Engineer: The target is an Sm domain-containing protein from Saccharomycetaceae: MMENAVCLKLNDFIGCTLYVSLEKERSLQGTLVAIDAQCNLLLDHVYERTIIPTTTGNKKNDRSLGLVSVPKSSIKSIELKKARLNELTRLKQELLNDIV
The starting nanobody, numbered sequentially, is: DVQLVESGGGLVQPGGSLRLSCAASGFTFSSYDMGWFRQAPGKEREFIGAISAKDGDTYYAVSEKGRFTISRDNSKNTLYLQMNSLRPEDTAVYYCAAGKDTSILGGIPEQYDYWGQGTLVTVSS

This is the structural model for those sequences.
């Protein structure tokens, strides 16, 4: 989606549901509501999954956390649904066309 | 006797396109979420994206920036990865994986029950 020279920045994802991998065993799903001066993410409606190894296999442990601040240094990857990524790219292109 | 077999890897020039396939057998393909990962030499395995069994939604690491498209054909028990605008940094071994209930967090390898052996993609002029 970058063939139109549109470059998405972290601020472009405010309001989106993000999937954030913190480590191989732990990740978060939540809505990005803010980014602080140190580029930490503030996520709301957070759902956390932790994978716990057991003698019979990996167990999934899920819990709701509400509002969570995620340190930038703890983030391994940020993931997004394809349809949402396409929507953001299109909207940013339209905004740039309108102001220039 | 579950098997996932990736194919379609090879040498491609920068800017080119390549379509990878992952043939599945030994389980009910349509009931599993499917994911693509890759591992470049000397690097950790990296999540590319996943497709949900329930609704067909696709999820992508934001770092791939829309260049890749994941699809599945349940009638052929096959998962696909279409890769466009390839760059030398896309050179890696590409793996498909199958798991249940990964829809919240597709990027965690430990959520996937079955893995293929990988197919090598080399992007070089």
């Amino acid at each position: 989606m970058m063939e139109n020279a549109v470059c998405l920045k972290l601020n472009d994802f405010i309001g989106c549901t993000l999937y954030v991998s913190l480590e191989k065993e732990r990740s978060l799903q939540g809505t990005l509501v803010a980014i602080d001066a140190q580029c930490n993410l503030l996520l709301d409606h957070v759902y956390e999954r932790t994978i716990i190894p057991t003698t019979t296999g990996n167990k999934k442990n899920d819990r709701s956390l509400g509002l969570v601040s995620v340190p930038k240094s703890s983030i391994k990857s940020i993931e997004l649904k394809k349809a949402r990524l396409n929507e953001l790219t299109r909207l940013k292109q339209e905004l740039l066309n309108d102001i220039v | 006797d579950v098997q996932l077999v990736e194919s379609g890897g090879g040498l491609v020039q920068p800017g080119g396109s390549l379509r990878l396939s992952c043939a599945a057998s030994g389980f009910t393909f349509s009931s599993y979420d499917m994911g693509w990962f890759r591992q470049a030499p000397g690097k950790e395995r990296e999540f590319i994206g996943a497709i949900s069994a329930k609704d067909g939604d696709t999820y992508y690491a934001v770092s791939e920036k829309g260049r890749f498209t994941i699809s599945r054909d349940n009638s052929k028990n096959t998962l696909y990865l279409q890769m466009n605008s390839l760059r030398p940094e896309d050179t890696a071994v590409y793996y498909c994986a199958a798991g249940k209930d990964t829809s919240i967090l597709g990027g965690i390898p430990e959520q996937y029950d079955y893995w293929g052996q990988g197919t090598l993609v080399t992007v070089s002029s």

Analyst: The structures and binding effects are computed, not measured, and may be mistaken.

Engineer: In the binder's CDR3, I104 rests against target Q29, Y47 and R49, and I108 against target E25, R26 and S27. Would I104→F with I108→Y make the binder better?

Analyst: Probably not; the prediction looks worse, with no reliable pose. Aromatic rings may be too bulky at one or both sites.

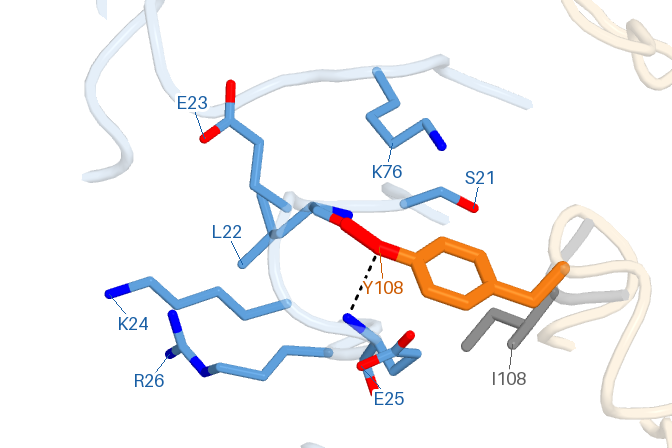
I108→Y near target E25 and R26, with the old side chain gray, the new orange and target residues blue. Here and below, any dashes link polar atoms that lie close in one sampled model; a bond that most other predictions lack is treated as absent in the text.

Engineer: In CDR2, D57 forms a salt bridge with target K81, while Y59 lies against target Y19 and K81. Will D57→K with Y59→W strengthen engagement?

Analyst: No, it is predicted to be far weaker. The placement is uncertain, but lysine could repel the target's K81.

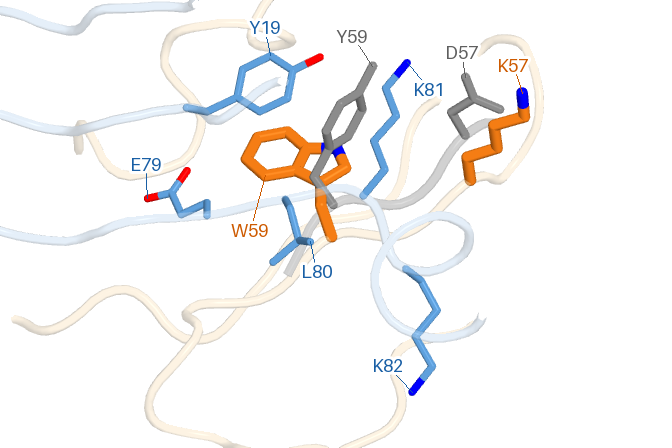
D57→K and Y59→W near target Y19 and K81.

Engineer: Would you expect Y59→E alone to help, replacing that ring beside target Y19 and K81?

Analyst: No, it is expected to hinder engagement severely. No clear pose emerges; nearby positive charge apparently cannot compensate for the ring's lost packing.

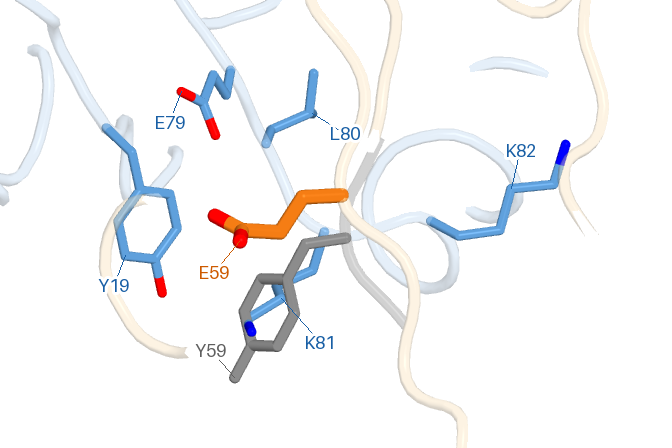
Y59→E near target Y19, E79 and K81.

Engineer: CDR3's G107 grazes target S21 and E79. Binder E110 touches target I51, has a backbone hydrogen bond with N58 and sits near the like-charged E25. Is binding impaired by G107→N with E110→F?

Analyst: Yes, predicted binding is impaired despite removing a possible repulsion. Without a dependable structure, the cause stays open.

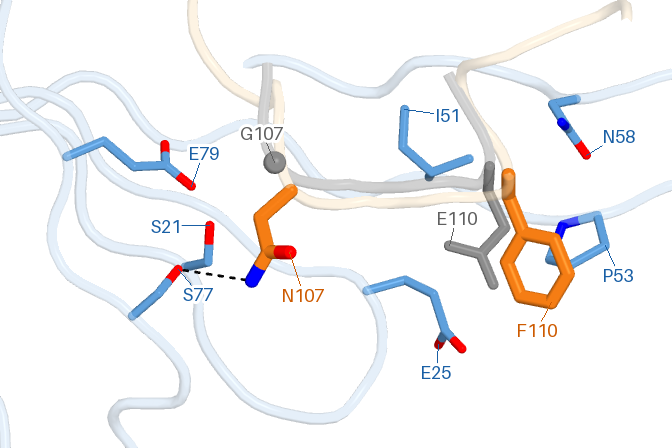
G107→N and E110→F near target S21, E25 and I51.

Engineer: Would Y59→W, beside target Y19 and K81, improve the binder together with G107→Q, beside target S21 and E79?

Analyst: Probably not; it is modelled as worse, with no settled pose. Either larger side chain might crowd the target's strands.

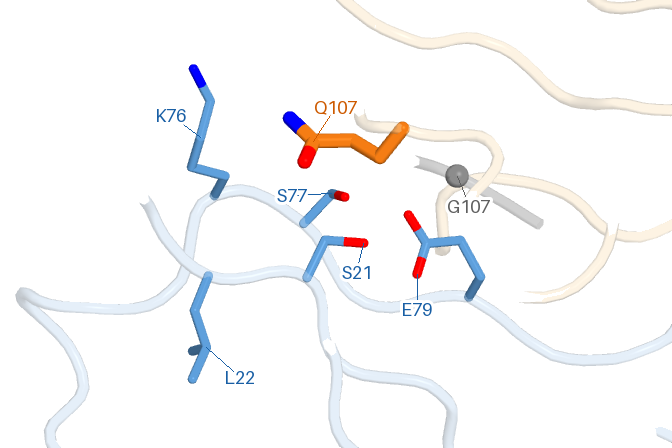
G107→Q near target S21 and E79.

Engineer: Will Y59→D with I108→E strengthen engagement? These replace the ring against target Y19 and K81 and the hydrocarbon against target E25 through S27.

Analyst: No, computed engagement is much weaker. The contacts are unresolved, but the acids could sacrifice packing and repel target E79 and E25.

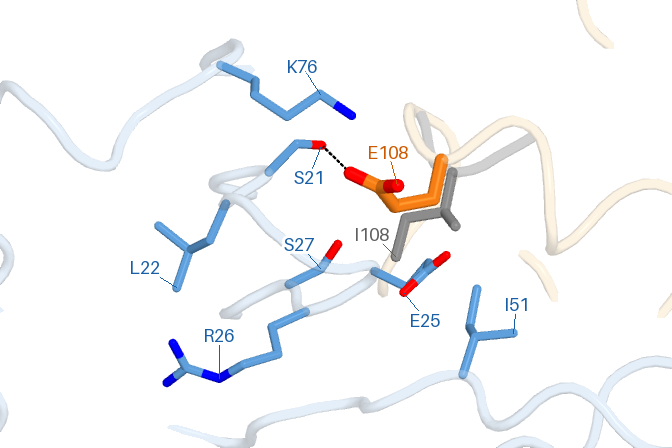
I108→E near target E25, R26 and S27.

Engineer: CDR3's L105 contacts target S27 and R49, while Q111 hydrogen-bonds to that arginine and touches target I51. Would you expect L105→N with Q111→L to help?

Analyst: No, they are predicted to hinder engagement and leave the pose uncertain. Losing either nonpolar packing or the hydrogen bond could explain it.

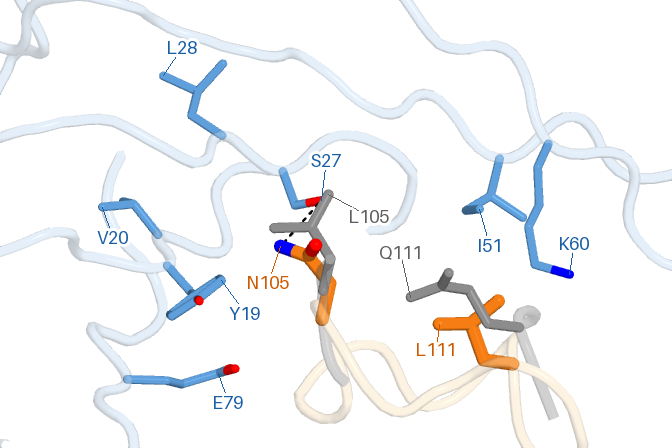
L105→N and Q111→L near target S27 and I51.

Engineer: Is binding impaired by E110→R, beside target E25, with Q111→M, which replaces the amide bonded to target R49?

Analyst: No, predicted binding is preserved. R110 forms a salt bridge with target E25, and M111 meets target I51 and K60. Binder D101 gains a bridge to target K60, but hydrogen bonds from positions 101 and 111 to target R49 disappear. Gains and losses may cancel, and the start remains the working design.

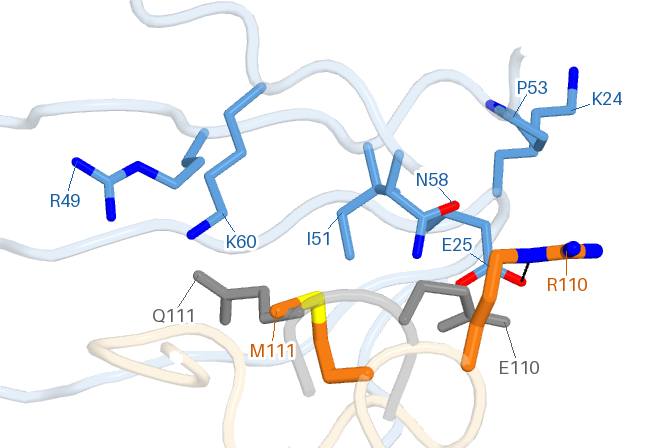
E110→R and Q111→M near target E25, R49 and I51.

Engineer: CDR3's S103 only brushes target Y19. Would S103→G make the binder better?

Analyst: Probably not; the prediction is worse and offers no firm pose. So faint a contact doesn't explain that, though glycine might loosen the loop.

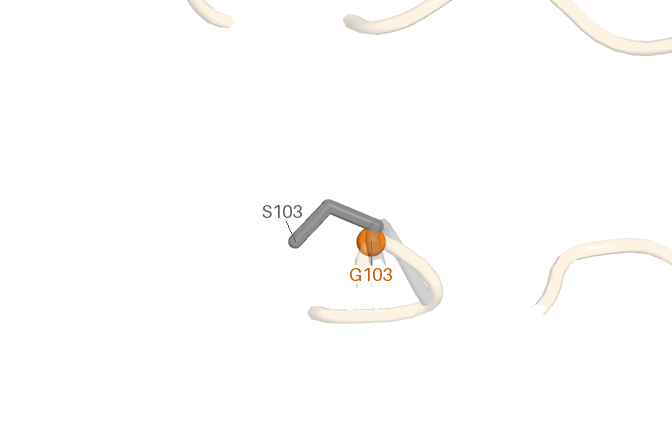
S103→G, with no target residue close enough to draw.

Engineer: Will S103→D, near target Y19, with Q111→K, against target R49 and I51, let the binder engage more strongly?

Analyst: No, less strongly, according to the prediction. The geometry is unclear, but lysine could repel target R49, or serine may matter to the loop's shape.

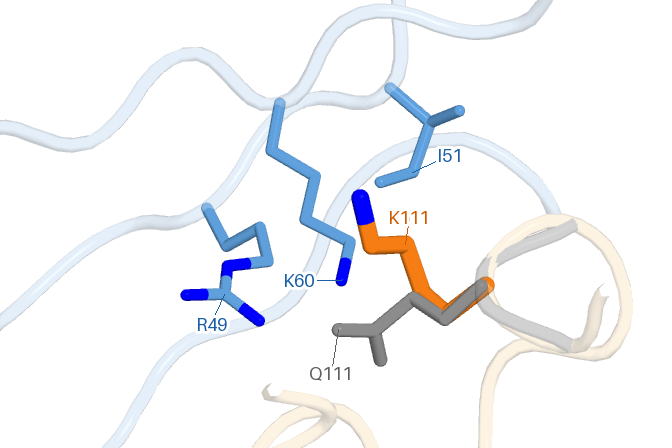
Q111→K, laid onto the earlier design's pose, near target R49, I51 and K60.

Engineer: Would you expect Y59→R with I108→L to help, where the old residues meet target Y19 and K81, and E25 through S27, respectively?

Analyst: No, modelled engagement seems unaffected, so neither is kept. Both retain those contacts, and R59 also touches target L80 and forms a salt bridge with E79. Arginine's long, flat-ended side chain may stand in for the ring here.

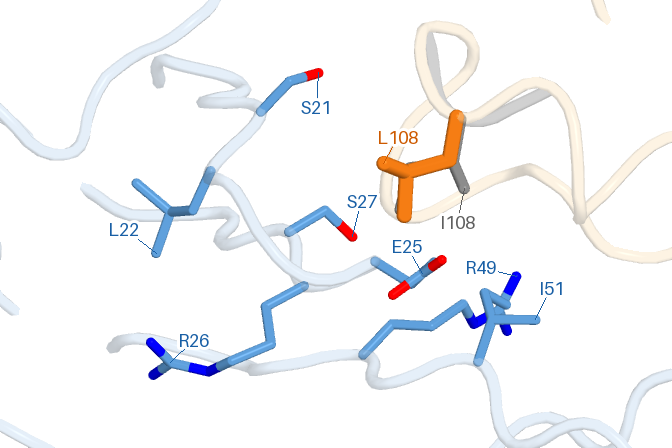
I108→L near target E25, R26 and S27.

Engineer: CDR2's T58 shares a backbone hydrogen bond with target K82, and I104 lies against target Q29, Y47 and R49. Is binding impaired by T58→Y with I104→L?

Analyst: Yes, it is predicted to suffer, with no trustworthy pose. Either new shape might fit poorly; their effects can't be separated.

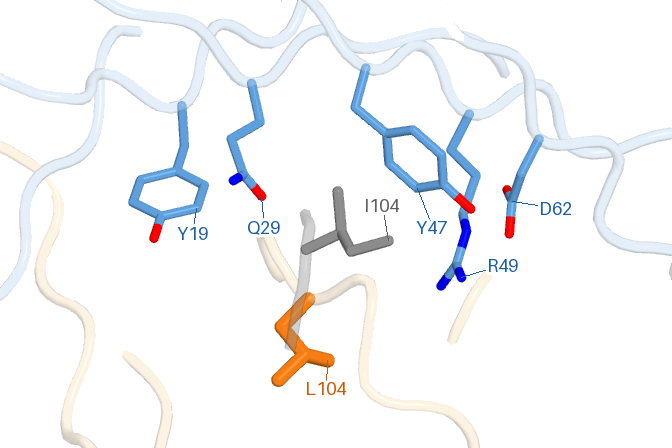
I104→L, laid onto the earlier design's pose, near target Q29, Y47 and R49.

Engineer: Would T58→A with Q111→L make the binder better, at the positions bonded to target K82 and R49?

Analyst: Probably not; the prediction looks far worse. The new contacts are unknown, but leucine's side chain cannot hydrogen-bond to target R49, and alanine may support the backbone pairing less well.

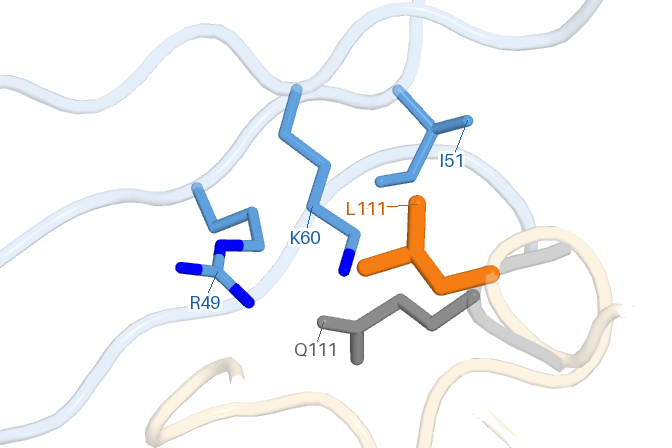
Q111→L, laid onto the earlier design's pose, near target R49 and I51.

Engineer: Will Y59→Q, against target Y19 and K81, with Q111→E, against target R49 and I51, strengthen engagement?

Analyst: No, weaker engagement is expected, and the pose is unsettled. Losing the ring may outweigh any attraction between glutamate and target R49.

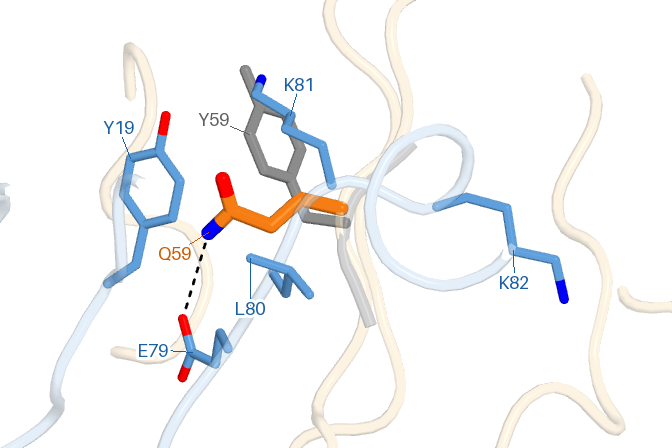
Y59→Q near target Y19 and K81.

Engineer: Would you expect T58→E to help, where threonine holds target K82 only through the backbone?

Analyst: Yes, it is predicted to help greatly. E58 keeps the backbone bond and adds packing and a salt bridge with that lysine, while binder Y60 gains contact with target L85. Pairing charges at an already aligned site probably explains the gain. This becomes the working design.

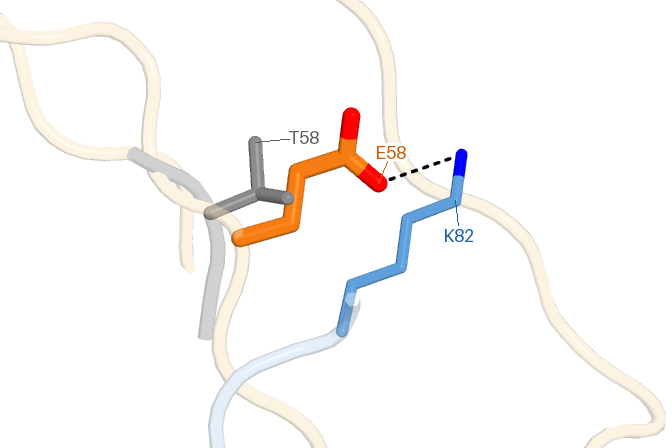
T58→E beside target K82.

Engineer: With E58 in place, is binding impaired by Y59→R, against target Y19 and K81, plus I108→Y, against target E25 through S27?

Analyst: Yes, predicted binding is badly impaired, with no reliable pose. Since R59 is tolerated alongside L108, suspicion falls on the bulky Y108, although the neighboring E58 could also alter how arginine fits.

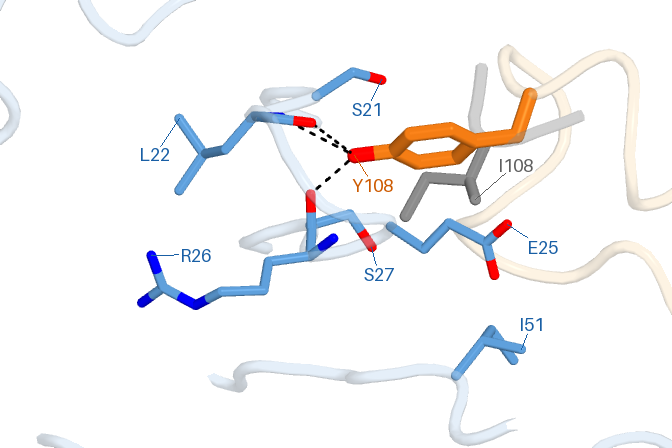
I108→Y near target E25, S27 and I51.

Engineer: L105 lies against target S27 and R49, and G107 skims target S21 and E79. Would L105→I with G107→F make the binder better?

Analyst: Probably, yes; the prediction improves, and both join the working design. I105 additionally reaches target L28, Y47, E48 and D62. F107 settles against target Y19 and E79, with a backbone hydrogen bond to S21. Broader packing may outweigh binder D101 losing its salt bridge to target R49 and backbone bond to K60, though neither change can take sole credit.

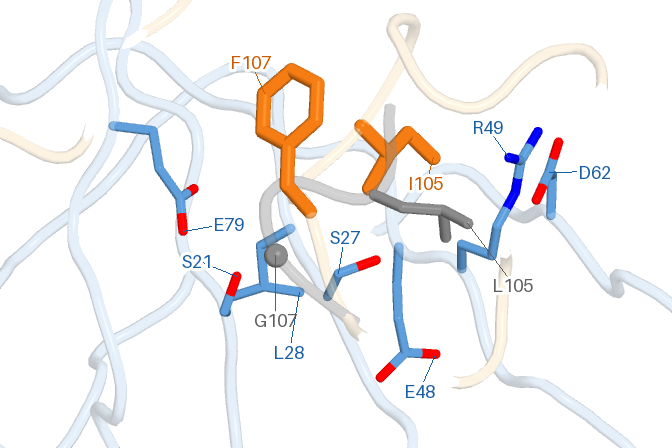
L105→I and G107→F near target S21, S27, R49 and E79.

Engineer: CDR3's T102 hardly reaches target R49, and I108 now contacts target S21, E25 through S27, and I51. Will T102→Q with I108→L let the binder engage more strongly?

Analyst: Yes, more strongly in the prediction, so both are kept. Q102 makes no lasting target contact, and L108 retains all those partners except S21. Binder D101 trades its backbone bond to target R49 for a salt bridge, S103 gains a backbone bond to that arginine, and I105 loses target S27 and L28. The benefit may come indirectly, from the loop resettling.

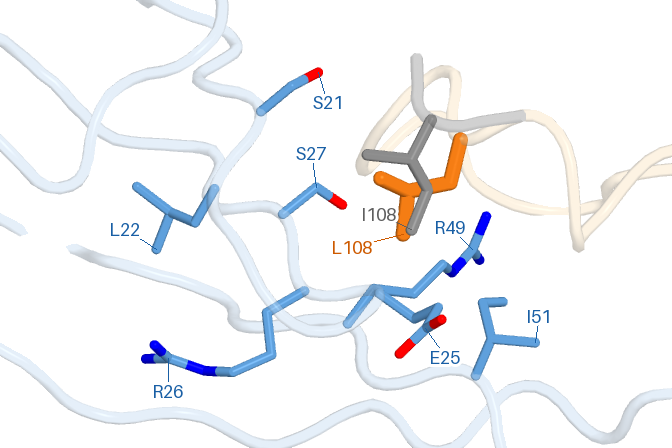
I108→L near target E25, R26, S27 and I51.

Engineer: Which design is best overall?

Analyst: The one carrying T58→E, T102→Q, L105→I, G107→F and I108→L, predicted to bind far better than the start, with a confidently modelled interface: DVQLVESGGGLVQPGGSLRLSCAASGFTFSSYDMGWFRQAPGKEREFIGAISAKDGDEYYAVSEKGRFTISRDNSKNTLYLQMNSLRPEDTAVYYCAAGKDQSIIGFLPEQYDYWGQGTLVTVSS

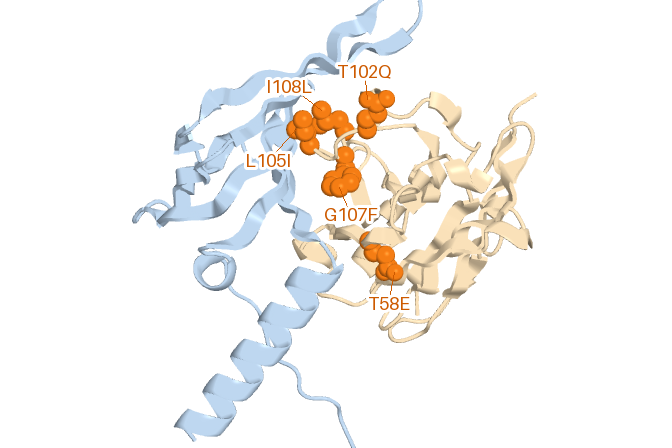
The whole final complex, with the target pale blue, the binder pale orange and side chains differing from the start as orange spheres.

Engineer: What does this target want from a binder?

Analyst: The predictions favor backbone pairing of binder positions 58, 60 and 62 with target K82, L80 and I78. Around it, acids at binder 44, 57 and 58 meet target K76, K81 and K82. Tyrosine suits binder position 59, with arginine tolerated in one combination.

In CDR3, they favor isoleucines at 104 and 105, phenylalanine at 107 and leucine at 108, covering the target around Y19, E25 through S27, and Y47. Polar D101, S103 and Q111 hold target R49. Most of these preferences rest on paired changes, so they are less certain individually.

The predictions argue against glutamate at binder 59 and glycine at 103. More tentatively, they disfavor lysine at 57, aspartate or tryptophan at 59, tyrosine or an acid at 108, and leucine or a charged side chain at 111.